# Designing a minibinder against a DUF4145 domain-containing protein

Target sequence: MINAIRQSLGKKFDLKLVEELLASYREAKENFYIGGLRLSAVEGGRFCEAAFRLLEQATTQKFTPLNKNLDTERLIITLSNIASGTHSDSVRLYIPRCLRTVYDIRNNRNTAHLADGIDPNMQDASLVISVIDWVMAEFVRLYNKTTADEAKAIINNIVTKRAPTVQGFSGFLKVLRPELKASSYVLLLLYERSATYSELESWVRPTMRRNLRRTLSNLVDSCAFAHYDREKYIITQLGCAEIEKKKLHCIEG

Starting minibinder: MSSDKWLKKLRKLLRFVYKRGATHSELTEVFIQLVKVGDDEKKMKKAIKKIKKEWKKKYKKRKKKKS

The predicted pose of the binder on its target:
């Protein structure tokens, strides 16, 4: 994936800038998968610095060196003033707004915790990851110098981690791969969303409920694929890797 | 609309749809819908109301099928 993205963008953009975009992207994703205390490190600013410079290069043929300050507010305004039709609305409007949101999250990280049991750090980190995934996919879509099929494959690899084999129904999560054994079924639910024991009990198949505590104990204690924080079960980086290795998150896998 | 106010509205909307069964992919779609609306407060309020209505319908329809 990373080499494919490098090839896709490297013919259009400065190679050092593309490498910085990729390095910052990888760093944020790694911190997110580690989780726990590392969630506060998923702030996305480094990615934004590189991404804004890609927007500069795309629209002006030049970009602010990485070691110099970039006036992002001025750039956002400048991009919005580019004539419609000369560059995509994603370049003029949507990507800049996405990147601004990442900065806004960083500046407003101390928002009071809501009483719905959702960890604010996890919510913010998840949003940052969603933003950089979408922006990366959009850059590939817009500036790909490889075939349309190769670009589509790159974009699909960026988004397939979002577990197309799990579907939500009014807060109920259903795994769309009914053949999976209990450990894989539960892990795939956690890949989609952190969950309490009660939520997991209601979502698993009836035949899996009797052994659910043992299944979760094995995932947490024996495999280290999940972590229990006294309320919720949370998939770990090892758990995510297991999902991806076995392609549990894919229809074809 | 100030960035703090916008972010507060965004977080609240994402929690609202999350509680109604939105997947991570669906949360991303909701976020991008708001990004495409822009900073106009009236258009933003209208978009949020529409998204909430759609997700209330999804939630109610799923509960009706279960009963």
């Amino acid at each position: 994936m990373i080499n494919a993205i490098r090839q896709s963008l490297g013919k259009k953009f400065d190679l050092k800038l593309v490498e910085e975009l990729l390095a910052s992207y990888r760093e944020a994703k790694e911190n997110f998968y580690i989780g726990g205390l590392r969630l506060s490190a998923v702030e996305g600013g480094r990615f934004c610095e590189a991404a804004f410079r890609l927007l500069e290069q795309a629209t002006t043929q030049k970009f602010t060196p990485l070691n110099k300050n970039l006036d992002t507010e001025r750039l956002i305004i400048t991009l919005s003033n580019i004539a419609s039709g000369t560059h995509s609305d994603s370049v003029r409007l949507y990507i800049p707004r996405c990147l601004r949101t990442v900065y806004d999250i960083r500046n407003n990280r101390n928002t009071a915790h809501l009483a719905d049991g959702i960890d604010p750090n996890m919510q913010d980190a998840s949003l940052v990851i969603s933003v950089i995934d979408w922006v990366m996919a959009e850059f590939v879509r817009l500036y790909n110098k490889t075939t349309a099929d190769e670009a589509k494959a790159i974009i699909n690899n960026i988004v397939t981690k979002r577990a197309p084999t799990v579907q939500g129904f009014s807060g109920f999560l259903k795994v769309l791969r009914p053949e999976l054994k209990a450990s894989s079924y539960v892990l795939l639910l956690l890949y989609e969303r952190s969950a309490t024991y009660s939520e997991l009990e209601s979502w698993v198949r009836p035949t899996m409920r009797r052994n659910l505590r043992r299944t979760l104990s094995n995932l947490v204690d024996s495999c280290a694929f999940a972590h229990y924080d006294r309320e919720k079960y949370i998939i770990t980086q090892l758990g995510c890797a297991e999902i991806e290795k076995k392609k549990l998150h894919c229809i074809e896998g | 609309m100030s960035s703090d106010k916008w972010l507060k509205k965004l977080r609240k909307l994402l929690r609202f749809v999350y509680k109604r069964g939105a997947t991570h992919s669906e949360l991303t779609e909701v976020f991008i819908q708001l990004v495409k609306v822009g900073d106009d407060e009236k258009k933003m309020k209208k978009a949020i109301k529409k998204i909430k209505k759609e997700w209330k319908k999804k939630y109610k329809k799923r509960k009706k099928k279960k009963s």

All structures here are computed, as is every judgment of whether a substitution helps or harms binding; nothing is measured.

## R62I

R62I is predicted to leave binding about as it is. Arg62, in the binder's third helix, only grazes target Ser170, and isoleucine makes no lasting contact, suggesting a peripheral position. Binder Arg11 and Arg15 lose hydrogen bonds to target Gln123 without evident cost. The parent sequence is retained.

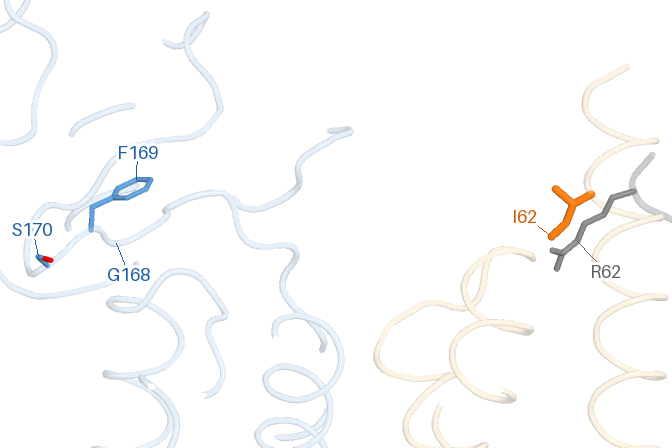
R62I near target Gly168, Phe169 and Ser170, with the old side chain gray, the new one orange and target residues blue. Dashes in these pictures mark polar contacts in a single prediction; the text goes by what most predictions agree on, which may be fewer bonds.

## V35L

Judged against the parent sequence, V35L greatly diminishes predicted binding. Val35, in the binder's second helix, rests against target Tyr94, Arg97 and Cys98, and its backbone hydrogen-bonds to Arg97. The mutant yields no reliable model of the complex. Leucine is also hydrophobic but reaches farther, so the site may demand valine's compact shape. Valine stays.

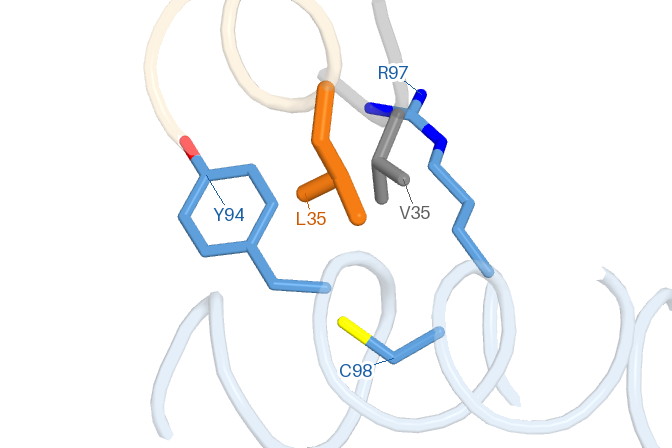
V35L beside target Tyr94, Arg97 and Cys98.

## R11E, R15K, Y18F and K36R

The mutant combining R11E, R15K, Y18F and K36R has lower predicted affinity. In the binder's first helix, Arg11 and Arg15 form salt bridges with target Asp124 and Asp116, respectively, along with hydrogen bonds nearby. The binder shifts and both bridges vanish: Glu11 lies against target Ala112 and His113, and Lys15 against Ala115.

Binder Phe18 and Arg36 preserve contacts with target Ile118 and Tyr94. Losing the arginine interactions is a plausible cause, although no substitution is isolated. None is kept.

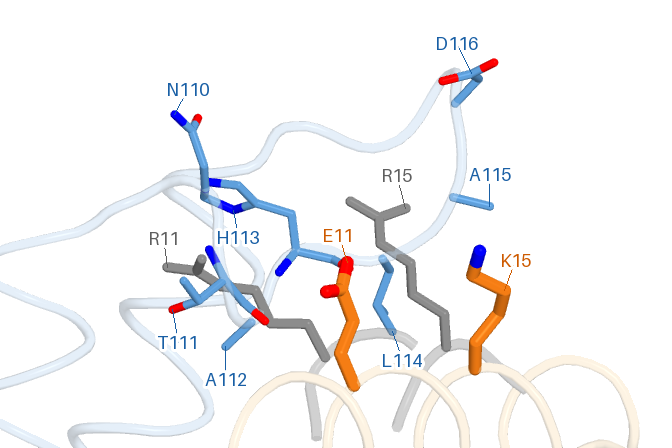
R11E and R15K along target residues Asn110 through Asp116.

## G21N

Following G21N, the complex shows improved binding in the prediction. Gly21, in the loop after the binder's first helix, brushes target Ser170, while asparagine has no consistent partner. Elsewhere, binder His24 gains packing against target Ile129 and Thr160, and binder Arg15 loses its packing with target Gln123. The benefit may be indirect, with the altered loop seating the second helix better. This mutant becomes the parent sequence.

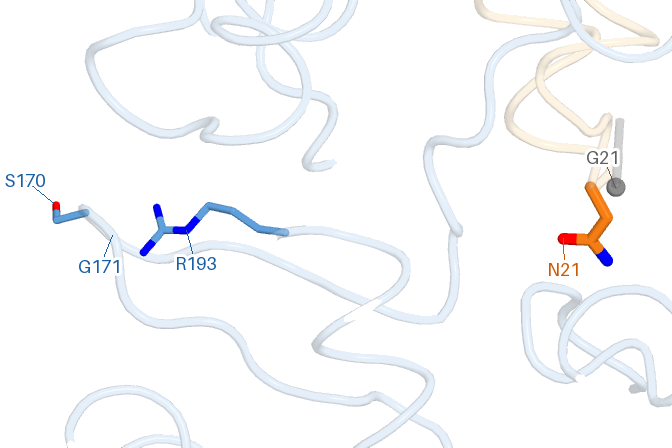
G21N near target Ser170, Gly171 and Arg193.

## R11G

The expected effect of R11G is to weaken binding. Binder Arg11 pairs with target Asp124, hydrogen-bonds to the Asn108 backbone and to Gln123, and lies against Asn110. Glycine sustains none of this. The binder moves, and its Leu7 and Leu10 lose contact with target Ile105 and Leu127. Arginine's reach and charge probably anchor the first helix, which glycine may also destabilize. Arg11 is retained.

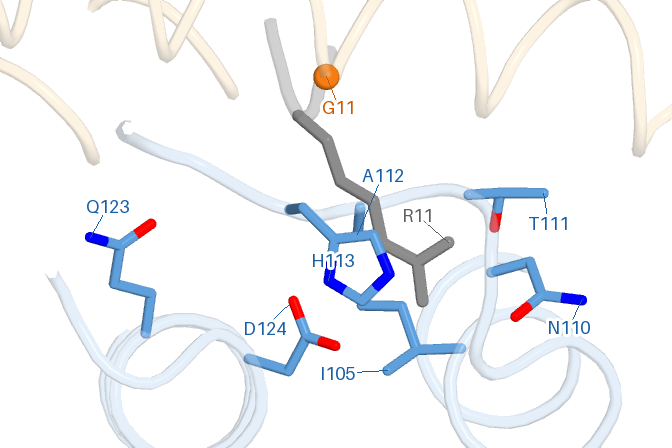
R11G with target Ile105, Asn110 through His113, Gln123 and Asp124.

## I32G

Relative to the parent sequence, I32G reduces predicted binding. Ile32, in the binder's second helix, sits against target Trp134, which glycine scarcely reaches. Binder Phe31 gains contact with that tryptophan but leaves target Thr101 and Leu127. New polar contacts, including a salt bridge from binder Glu29 to target Lys152, apparently cannot compensate. The indole ring seems to need a hydrophobic partner, and isoleucine stays.

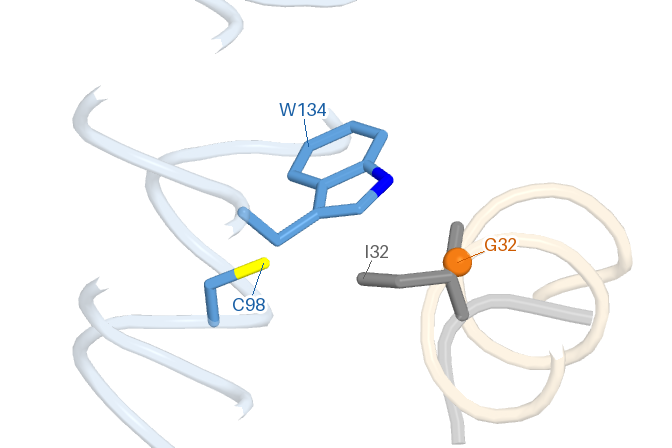
I32G beside target Cys98 and Trp134.

## S3I

S3I is modelled as a strongly affinity-reducing change. Ser3, at the start of the binder's first helix, lightly touches target Asp104. Isoleucine instead packs against target Arg100 in a displaced complex, where binder Leu7 and Leu10 lose target Ile105 and Leu127. A branched, nonpolar side chain may fit poorly between these charged neighbors. The substitution is dropped.

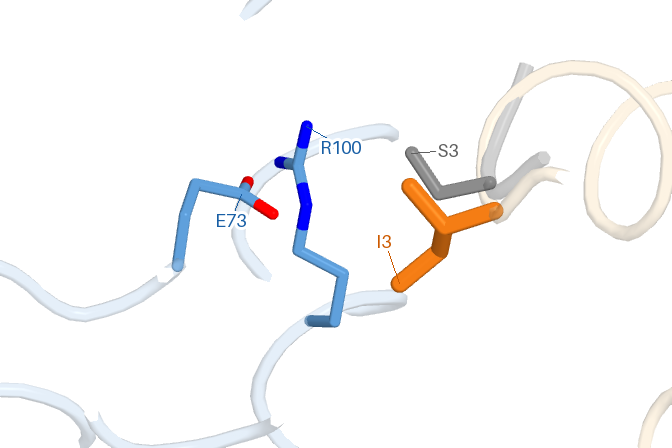
S3I near target Glu73 and Arg100, with the old binder superimposed on the new pose.

## D4S

After D4S, the complex is predicted to bind better. Asp4, in the binder's first helix, hydrogen-bonds to target Asn108, whereas serine makes only a glancing contact. The contacts do not explain the gain, though removing a negative charge near target Asp104 might help. D4S joins G21N in the parent sequence.

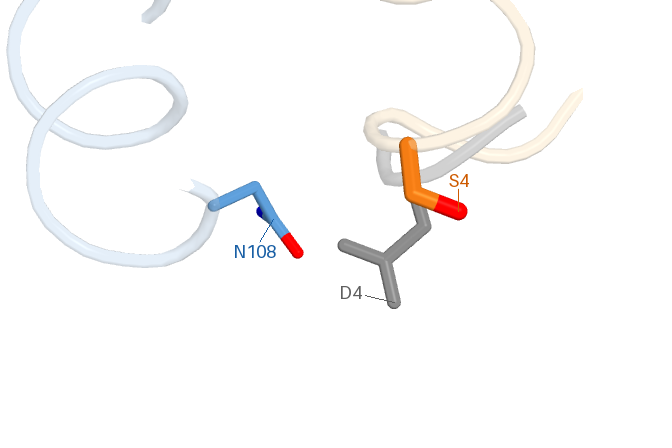
D4S beside target Asn108.

## L7F, R11L, K36Y and K66R

Together, L7F, R11L, K36Y and K66R sharply weaken predicted binding. Binder Phe7 extends leucine's contacts with target Asp104 and Ile105 to Thr101 and Asn108, and binder Tyr36 adds target Trp134 to Tyr94. Binder position 66 stays unengaged.

Binder Leu11, however, gives up arginine's salt bridge and hydrogen bonds, merely skimming target Leu114 and Leu127, and the binder shifts. The result is consistent with a need for Arg11, but the other substitutions may contribute. The parent sequence is unchanged.

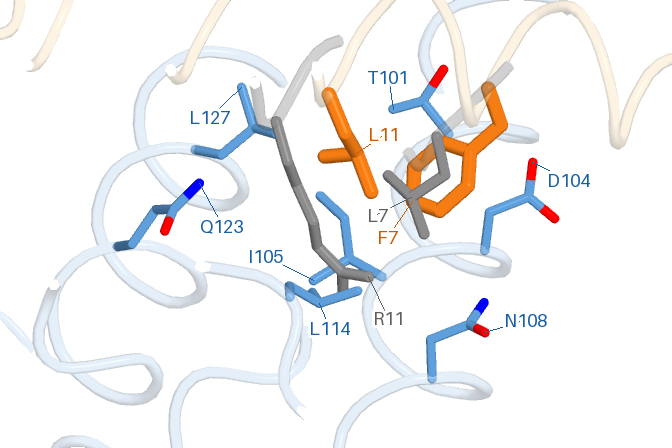
L7F and R11L among target Thr101, Asp104, Ile105, Asn108, Leu114, Gln123 and Leu127.

## K36Q

Compared with the parent sequence, K36Q confers weaker computed binding. Lys36, in the binder's second helix, lies against target Tyr94, and so does glutamine. Farther away, binder Arg11 loses packing with target Gln123. Lysine's long, positively charged side chain may suit the aromatic ring better, though the local contacts reveal no difference. Lysine is kept.

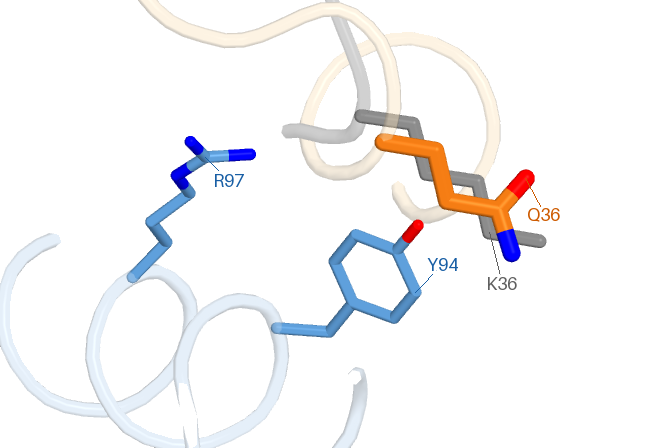
K36Q beside target Tyr94 and Arg97.

## K36H

K36H is an affinity-reducing change in the model. Histidine also preserves the contact with target Tyr94, while binder Leu10 loses target Leu127 and binder Arg11 loses target Gln123. As with glutamine, a shorter, largely neutral side chain appears to be an inadequate replacement. Lys36 remains.

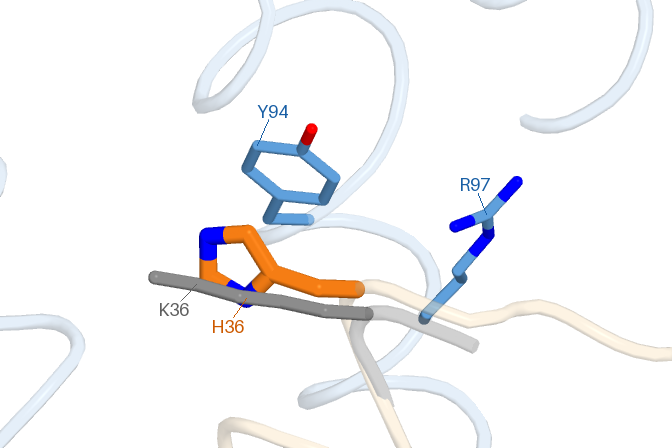
K36H beside target Tyr94 and Arg97.

## S3N, R15Y, T28Q and F31V

Following S3N, R15Y, T28Q and F31V, predicted binding is severely impaired. Binder Asn3 gains hydrogen bonds to target Arg100 and Asp104, and Gln28 hydrogen-bonds to the backbone of target Ser130, already threonine's partner. Binder Tyr15 keeps target Ile118 but forfeits the Asp116 salt bridge and Gln123 hydrogen bond. Binder Val31 retains target Leu127 while losing Cys98, Thr101 and Val131.

The binder shifts, and its Lys19 no longer packs against target Asp116. A weakened hold on that loop is one possible cause among several. All four substitutions are discarded.

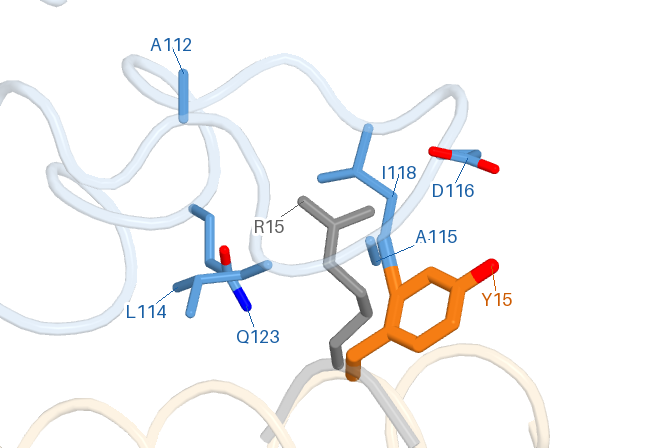
R15Y with target Ala112, Leu114, Ala115, Asp116, Ile118 and Gln123.

## R15E, H24F, G38R and K66E

In combination, R15E, H24F, G38R and K66E are predicted to weaken binding drastically. No dependable pose emerges, so explanations rest on the parent structure. Binder Glu15 would put like charge beside target Asp116, and Phe24 could not reproduce histidine's hydrogen bond to target Ser130. Arg38, in a binder loop, could crowd or repel target Arg97. Binder Lys66 has no stable contact to lose. The parent sequence stands.

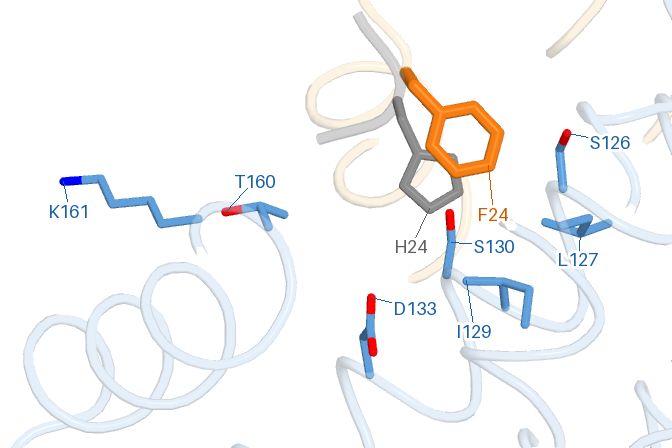
H24F among target Ser126, Leu127, Ile129, Ser130, Asp133, Thr160 and Lys161.

## L7R

Set against the parent sequence, L7R brings a large fall in expected binding. Leu7, in the binder's first helix, packs against target Asp104 and Ile105. Arginine keeps only Asp104 and forms no salt bridge with it. As the binder shifts, its Leu10 leaves target Leu127 and its Arg11 loses target Asn108 and Asn110. Leucine's nonpolar fit against Ile105 probably helps hold the helix in register, and it is retained.

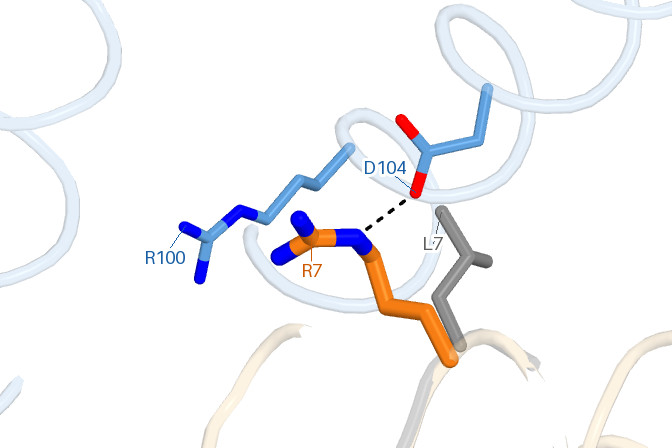
L7R near target Arg100 and Asp104, with the old binder superimposed on the new pose.

## S3R, H24Q, E29D and F31T

The mutant carrying S3R, H24Q, E29D and F31T has enhanced predicted affinity. Binder Arg3 forms a salt bridge with target Asp104, despite lying near the like-charged Arg100. In the second helix, Gln24 keeps histidine's contacts with target Ile129 and Ser130, and trades Thr160 and Arg162 for packing with Phe32 and hydrogen bonds to Ser126.

Binder Asp29 pairs with target Lys152, where glutamate had no steady partner. Binder Thr31 keeps only target Leu127 from phenylalanine's broad contact surface. The new polar interactions may outweigh that loss, but no single substitution can be credited. All four are carried forward.

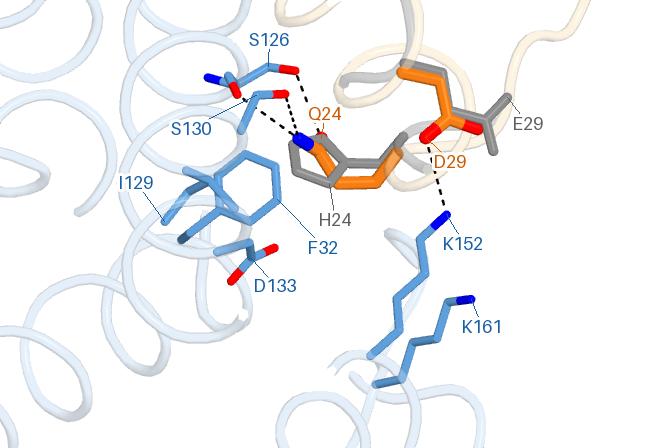
H24Q and E29D with target Phe32, Ser126, Ile129, Ser130, Asp133, Lys152 and Lys161.

## What the predictions favor

The best design carries S3R, D4S, G21N, H24Q, E29D and F31T. It has a confidently modelled interface and is predicted to bind far better than the starting design.

Final sequence: MSRSKWLKKLRKLLRFVYKRNATQSELTDVTIQLVKVGDDEKKMKKAIKKIKKEWKKKYKKRKKKKS

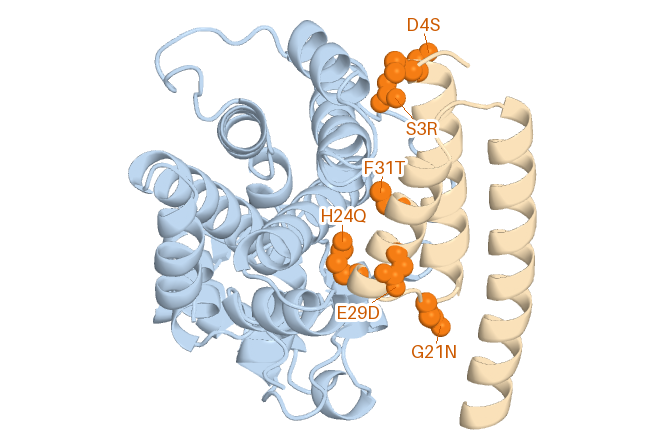
The final complex, with the target pale blue, the binder pale orange and side chains that differ from the start as orange spheres.

On the binder's first helix, the predictions favor positive side chains facing the target's aspartates: Arg3 at Asp104, Arg11 at Asp124, and Arg15 and Lys19 at Asp116. Of these, only Arg11 is tested by removal alone. Hydrophobic residues complete this face, with Trp6 on target Thr101, Leu7 on Ile105, Leu10 and Leu14 on Leu127, and Tyr18 on Ile118.

On the second helix, they favor compact Val35 against target Tyr94, Arg97 and Cys98, hydrophobic Ile32 against Trp134, and lysine at binder position 36 against Tyr94. The best design also offers hydrogen-bonding Gln24 and Thr28 to the target's Ser126 and Ser130 patch, and acidic Asp29 to Lys152. Binder position 31 need not be aromatic in this setting. Serine is preferred to aspartate at binder position 4, and asparagine to glycine at 21, while the third helix makes no steady contact.

The predictions argue against replacing the binder's Arg11 or Arg15, placing isoleucine at position 3 or arginine at 7, stripping the side chain from 32, enlarging 35, or putting glutamine or histidine at 36.